The target is an SCP-2 sterol transfer family protein from Collinsella.

Target sequence: MRELFDARAVLFQSEDEGESLCIECAATREGGLAVLQESDGPLTLWCFEESPHRIETEVAPEDMGALLVHFRADNAGMLPAMLRMRFTGHESGQRIRRMLRGLQVPYRVYENAPVR

Starting antibody Fv, with heavy (HC) and light (LC) chains each numbered sequentially: VH: EVQLQESGPSLVKPSQTLSLTCSVTGDSVTNFFVSWIRKFPGNKLEYMGYISKSGSTNYHPSLKSRISITRDTSKNQYYLQLNSVTTEDTATYYCASRKKGVWGAGTTVTVSS VL: DIVLTQSPATLSVTPGDSVSLSCRASQSDGPEIHWYQQKSHESPRLLIKYTSVLESGIPSRFSGSGSGTDFTLSINSVETEDFGMYFCQQKDLGLLTFGGGTKLEIK

Predicted structure:
Amino acid sequence: MRELFDARAVLFQSEDEGESLCIECAATREGGLAVLQESDGPLTLWCFEESPHRIETEVAPEDMGALLVHFRADNAGMLPAMLRMRFTGHESGQRIRRMLRGLQVPYRVYENAPVR
Amino acid sequence: EVQLQESGPSLVKPSQTLSLTCSVTGDSVTNFFVSWIRKFPGNKLEYMGYISKSGSTNYHPSLKSRISITRDTSKNQYYLQLNSVTTEDTATYYCASRKKGVWGAGTTVTVSS
Amino acid sequence: DIVLTQSPATLSVTPGDSVSLSCRASQSDGPEIHWYQQKSHESPRLLIKYTSVLESGIPSRFSGSGSGTDFTLSINSVETEDFGMYFCQQKDLGLLTFGGGTKLEIK
Repeated sequence: MRELFDARAVLFQSEDEGESLCIECAATREGGLAVLQESDGPLTLWCFEESPHRIETEVAPEDMGALLVHFRADNAGMLPAMLRMRFTGHESGQRIRRMLRGLQVPYRVYENAPVR
Repeated sequence: EVQLQESGPSLVKPSQTLSLTCSVTGDSVTNFFVSWIRKFPGNKLEYMGYISKSGSTNYHPSLKSRISITRDTSKNQYYLQLNSVTTEDTATYYCASRKKGVWGAGTTVTVSS
Repeated sequence: DIVLTQSPATLSVTPGDSVSLSCRASQSDGPEIHWYQQKSHESPRLLIKYTSVLESGIPSRFSGSGSGTDFTLSINSVETEDFGMYFCQQKDLGLLTFGGGTKLEIK
């Protein structure tokens, strides 16, 4: 996802007591959606046995239909700003996945340890 | 192939300290995280805490005041110490590397007068 | 404290049967459930992550679903290699909890 479309939004960001968390979303250049969560710290290490840790939720372009209809959006590029208005907490990643399941929108999740 | 095996007493009296050993074969204890996990009667699992590759520890908040997880690199072993046990600490205790998917066979400890 | 209650404790089936294993969370506040299989003398294996995402390399007869506090692992046409223990897990920052497990055994 290094070459995401310019349409992106930060949904949540915090840094507290040696623990950082950032959740952002972006339209992909192929017309899909990515929601990226990255955390670093003792809670991350406890939970994932690695820190920093990255969780990426992706909706493929071919699966965007119901999501675009739900938001009345013409294209994926409109979604990051709309999502930021609705999802603003530390649970934004899982709340978006819950919305996707309720809309029957397939999604994929990738996890990797960011070294860069 | 990494193997983990728990050992220690099967019976401990209330208020005493429970001490368990996790022996590792097939790799060095410095190459993975080890978590201590216990399974209560009724099959509920609880993460107790871990020791990282670097030797740093982190403990479940409910146990933090009475748990210690350590290791000895020369003996290739991990240790669990749980102070001031009660009958509620009766469980099967496992050592595991969750990311590697390697668990020991478990050792059952009963806390009884 | 989050409690995950799995049911049934034991499920006896014949190969070829389709089954559903239940995991109920004590709190409805946005949980996500991961599913693990542990066969005798083997390491635990992740099957389903983030409630409904099939882990790479896991056969498509496994699927996960759920909403609110009720989560399900489904196995369509159980095969002989599927017998063993199944655990649900909640994994959030600062919170790790397993359910009590369901034993899937041959009838």

All structures here are modelled, and the binding effects are computed from them rather than measured.

## Trial 1: LC V53T + LC G94S

Here is the call for LC V53T + LC G94S: predicted binding is down. LC V53 in CDR-L2 rests against target Y107 and V109. Threonine adds a hydrogen bond to the V109 backbone but gives up Y107, while LC position 94 stays marginal. HC K99 also loses its salt bridge to target E50. These losses may outweigh the gains, though neither mutation can be blamed alone.

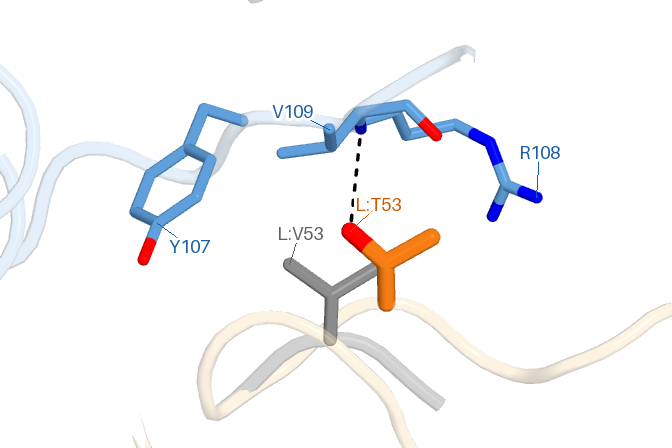
LC V53T beside target Y107, R108 and V109, with the old side chain gray, the new one orange and the target's residues blue. Only one of the repeated predictions is pictured each time, with dashes for its possible hydrogen bonds; the text counts only contacts that most of the models share.

## Trial 2: HC Y50K + LC Y50H

Benchmarked against the starting design, HC Y50K + LC Y50H ranks far lower for predicted binding. HC Y50 originally covers target L45 and W46, while LC Y50 nestles among target I55, R97, V109 and E111. The variant has no reliable modelled pose. Removing two large aromatic surfaces is a plausible cause, but their shares cannot be separated.

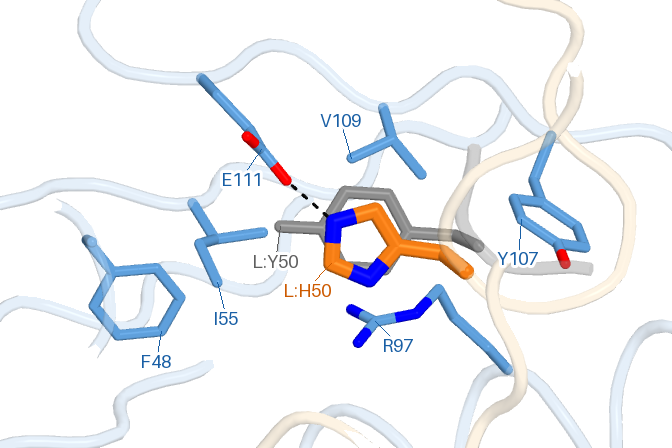
LC Y50H among target I55, R97, Y107, V109 and E111.

## Trial 3: LC E32D

Here's my read on LC E32D: probably a gain in predicted affinity. The shorter acid in CDR-L1 keeps the salt bridges to target R97 and R101 and the contact with target Q94. Aspartate may make the same pairings with less flexibility to lose on binding. This mutation is carried forward.

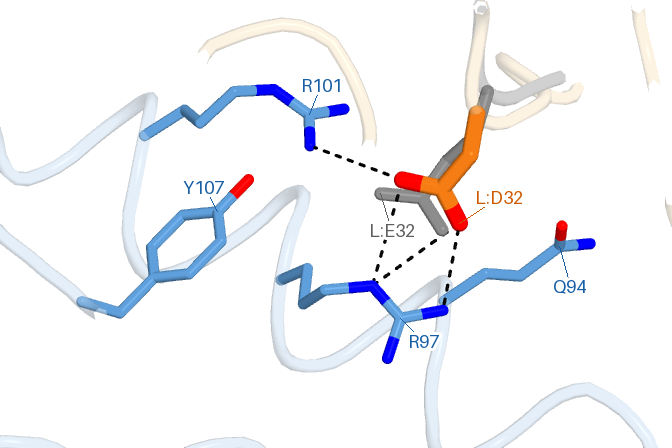
LC E32D with target Q94, R97 and R101.

## Trial 4: HC N58G

With HC N58G, the binder is predicted to bind more strongly than the best design so far. The CDR-H2 asparagine leans on target W46, which glycine only grazes. The W46 backbone now hydrogen-bonds to HC R98 instead of HC Y50. Perhaps the extra room lets that target helix settle better. The glycine is kept.

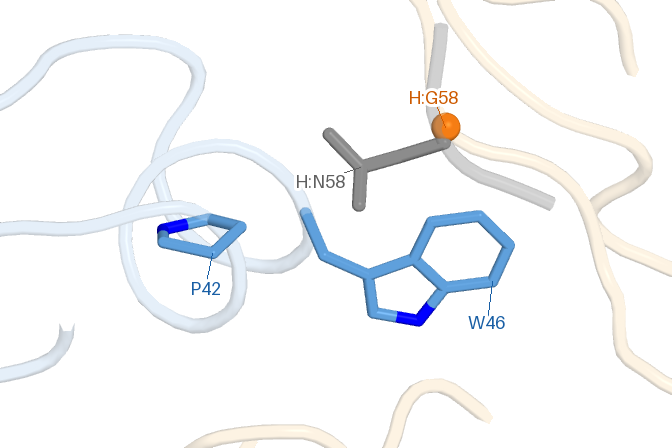
HC N58G next to target P42 and W46.

## Trial 5: HC K53F

HC K53F is expected to leave the binder less able to bind the target. Neither lysine nor phenylalanine makes a lasting target contact from this CDR-H2 position, so the contacts don't explain the drop. Lysine stays.

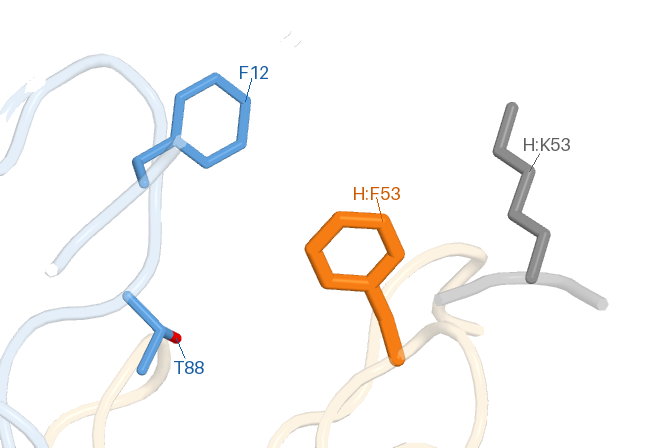
HC K53F with target F12 and T88, the old binder overlaid on the new pose.

## Trial 6: HC F33V + LC V53T

The modelled interface after HC F33V + LC V53T is plausibly less stable. In CDR-H1, HC V33 still touches target E49 but leaves target L45 to HC S52. LC T53 again trades contact with target Y107 for a hydrogen bond to the target V109 backbone. That may be a poor exchange, although the pairing leaves the cause open. Neither mutation is kept here.

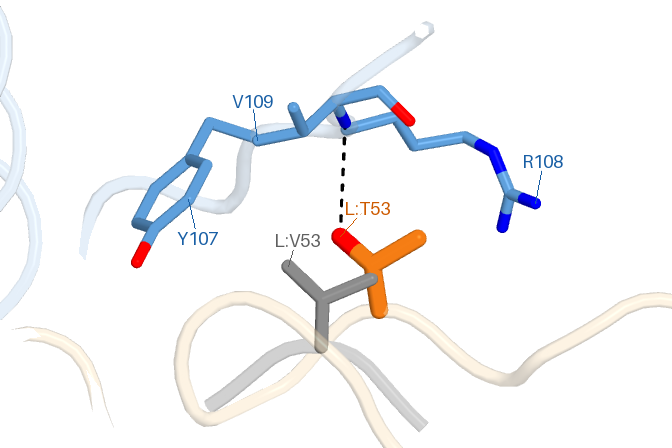
LC V53T alongside target Y107, R108 and V109.

## Trial 7: HC Y50G + LC G94S

The call for HC Y50G + LC G94S is that predicted binding is flat. Removing the HC tyrosine forfeits its packing with target L45 and W46, and LC S94 only brushes W46. However, HC P61 now meets target L43 and W46, which may compensate. The best design so far is unchanged.

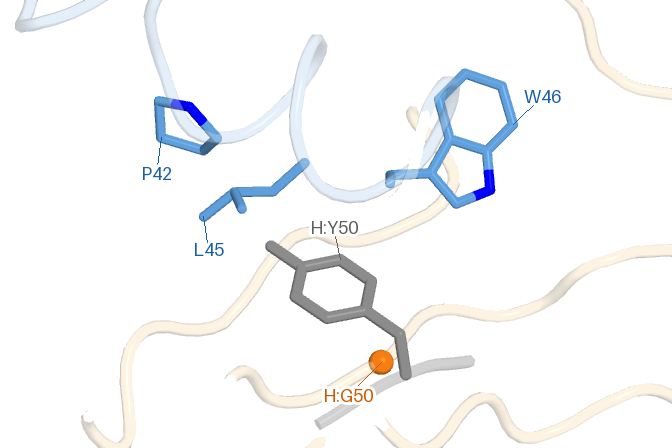
HC Y50G near target P42, L45 and W46.

## Trial 8: LC L96I

Against the best design so far, LC L96I ranks lower for predicted binding. Isoleucine makes fuller contact with target W46 than leucine does, but its CDR-L3 neighbors suffer. LC L93 leaves target S39 and T44, and LC D92 approaches the like-charged target E91. Branching nearer the backbone may shift the loop unfavorably, and leucine stays.

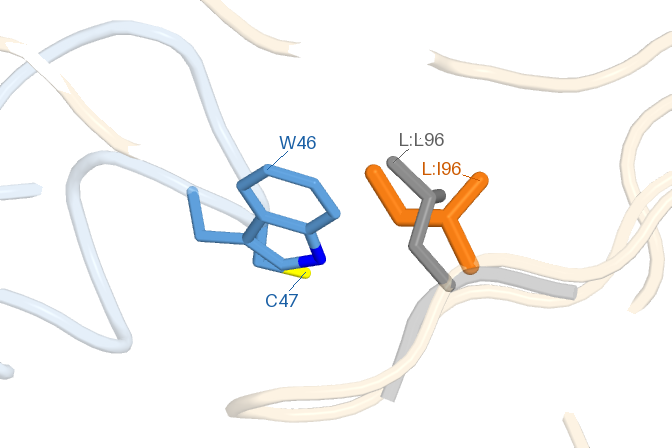
LC L96I beside target W46 and C47.

## Trial 9: HC F33V + LC S52T

My read on HC F33V + LC S52T is a probable gain in computed affinity. LC T52 preserves serine's hydrogen bond to target Y107 and adds packing against target R101, as its extra methyl group would allow. HC V33 retains target E49, with HC S52 again taking over target L45.

Trial 6 puts HC F33V on the same background, so the different outcome points to the accompanying LC mutations. Whether valine itself helps is unresolved. Both mutations are carried forward.

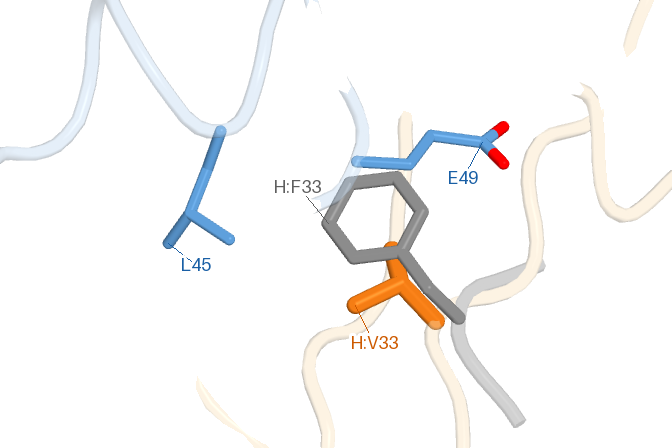
HC F33V with target L45 and E49.

## Trial 10: LC Y50R

The LC Y50R variant is predicted to bind far more weakly than the best design so far. Tyrosine spans target I55, R97, V109 and E111 and hydrogen-bonds to E111. With arginine, no dependable pose emerges. This site likely needs the broad ring, and a positive charge near target R97 may add to the trouble. Tyrosine stays.

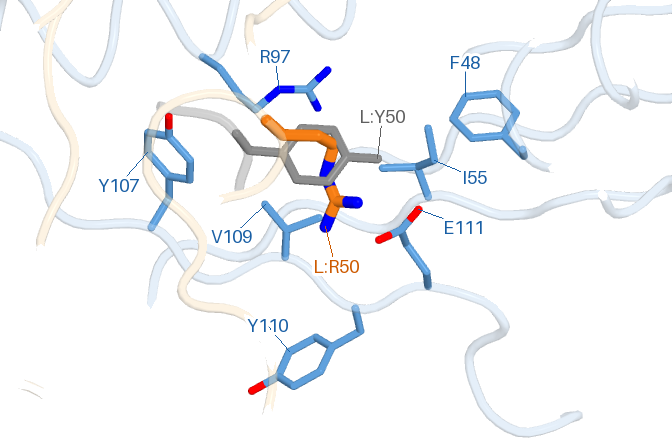
LC Y50R laid onto the earlier design's pose, among target I55, R97, V109 and E111.

## Trial 11: HC K99N

HC K99N is expected to leave the binder much less able to bind. The CDR-H3 lysine forms a salt bridge with target E50, and its backbone hydrogen-bonds to target E49. Asparagine loses both, and neighboring HC R98 loses its hydrogen bonds to the backbone of target W46 and C47. Lysine's reach and charge seem to anchor the loop, and it is retained.

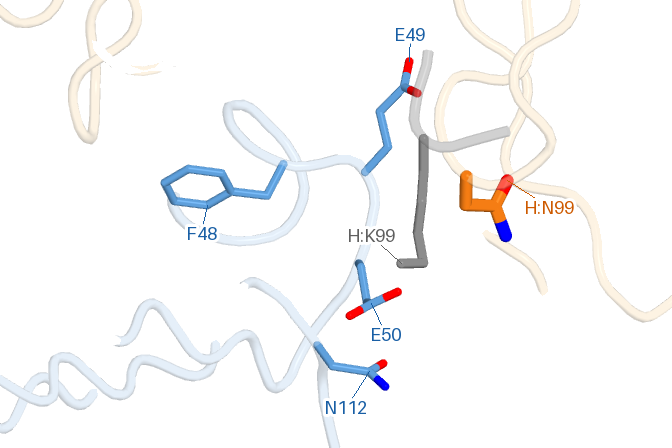
HC K99N near target F48, E49 and E50.

## Trial 12: LC G30A

After LC G30A, the modelled interface is plausibly as stable as before. Where glycine hardly reaches the target, alanine lies against target Q94, R95 and R98 and bonds to Q94 through its backbone. Meanwhile, LC D92 replaces LC D32 in packing against that glutamine. Added contacts need not bring a net benefit, and alanine is not adopted.

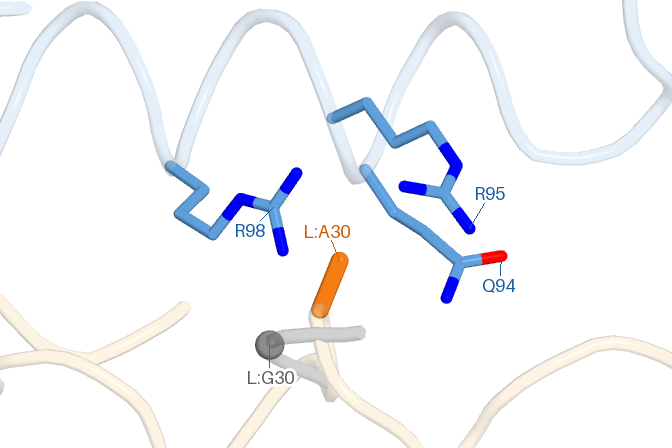
LC G30A against target Q94, R95 and R98.

## Trial 13: HC S97R + LC T52W

For HC S97R + LC T52W, the call is that predicted binding is down. HC position 97 only skims target E49 either way. LC W52 spreads over target R101, V105, P106 and Y107 but sacrifices the hydrogen bond to Y107. Bonds from HC Y47 and HC R98 to the target backbone also disappear. The added bulk may not repay these polar losses, and the pair is dropped.

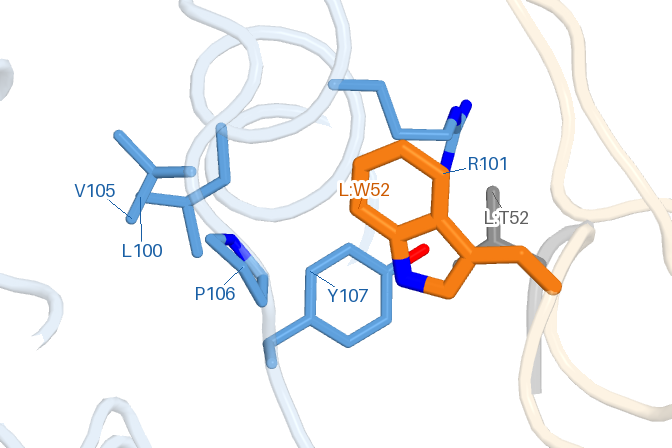
LC T52W with target R101, V105, P106 and Y107.

## Trial 14: LC K91Y

Compared with the best design so far, LC K91Y ranks lower for predicted binding. Both side chains lie against target C47 and F48. With tyrosine, however, LC L93 loses target L21 and S39, and HC Y47 loses its bond to the target W46 backbone. The slender, flexible lysine may accommodate its neighbors better, and it stays.

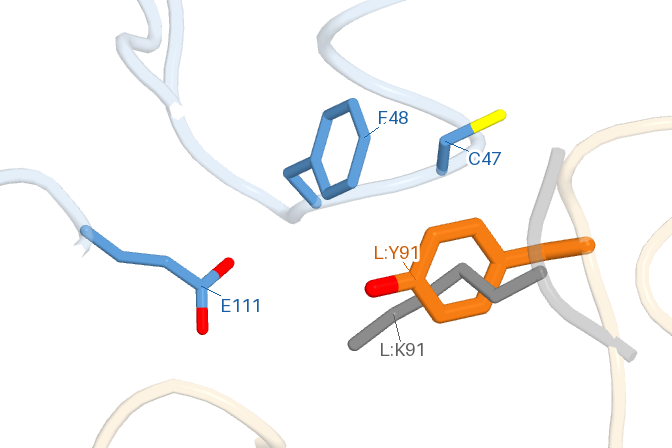
LC K91Y beside target C47, F48 and E111.

## Trial 15: HC G58E + LC T52V

I read HC G58E + LC T52V as a probable loss in predicted affinity. HC E58 presses against target P42 and W46, filling space that glycine leaves open. LC V52 resembles threonine in shape and still meets target R101, but has no hydroxyl to bond with target Y107. Either change could be responsible, and neither is kept.

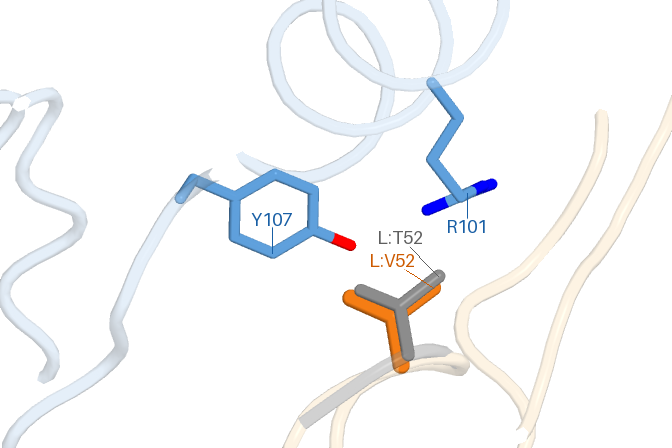
LC T52V next to target R101 and Y107.

## Trial 16: HC V33W

With HC V33W, the binder is computed to bind more weakly than the best design so far. Tryptophan keeps valine's contact with target E49, bonds to its backbone and reaches target L45. In exchange, HC S52 loses L45, HC Y47 loses its bond to target W46, and LC D32 leaves target Q94. The large ring may disturb the surrounding fit, and valine stays.

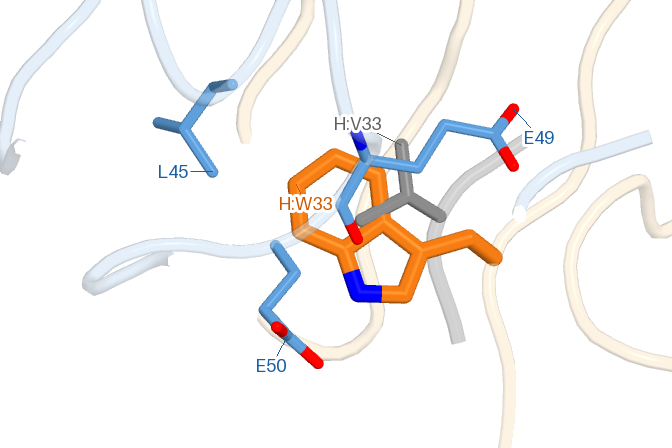
HC V33W with target L45, E49 and E50.

## The final design

The overall best comes from trial 9 and carries HC F33V + HC N58G + LC E32D + LC S52T. Its predicted binding is far better than the starting design's, and its interface is modelled with confidence.

Final sequence: VH: EVQLQESGPSLVKPSQTLSLTCSVTGDSVTNFVVSWIRKFPGNKLEYMGYISKSGSTGYHPSLKSRISITRDTSKNQYYLQLNSVTTEDTATYYCASRKKGVWGAGTTVTVSS VL: DIVLTQSPATLSVTPGDSVSLSCRASQSDGPDIHWYQQKSHESPRLLIKYTTVLESGIPSRFSGSGSGTDFTLSINSVETEDFGMYFCQQKDLGLLTFGGGTKLEIK

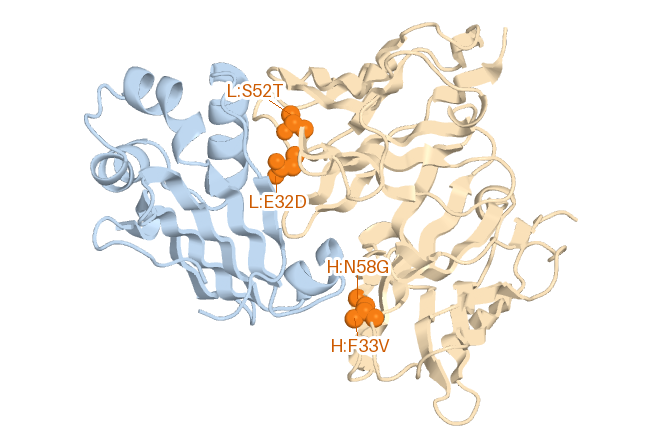
The whole final complex, with the target pale blue, the binder pale orange and the side chains that differ from the start as orange spheres.

## What this target wants

The predictions favor complementary charges at two patches: basic HC R98 and HC K99 for target E49 and E50, and a short acid at LC 32 for target R97. They also favor tyrosine at LC 50, against target I55, R97, V109 and E111. The single mutations at HC K99 and LC Y50 each cause a large predicted loss, so preserve those residues first.

Around target Y107, the models prefer a small hydroxyl-bearing residue at LC 52 and valine at LC 53, though this evidence comes from paired mutations. Along the target helix carrying L45 and W46, they favor glycine at HC 58, valine over tryptophan at HC 33, lysine at LC 91 and leucine at LC 96. HC Y50 appears more negotiable than LC Y50.

Avoid bulk or branching that gains a local contact while dislodging LC L93 or breaking hydrogen bonds to that helix's backbone. In these predictions, touching more of the target often fails to improve binding.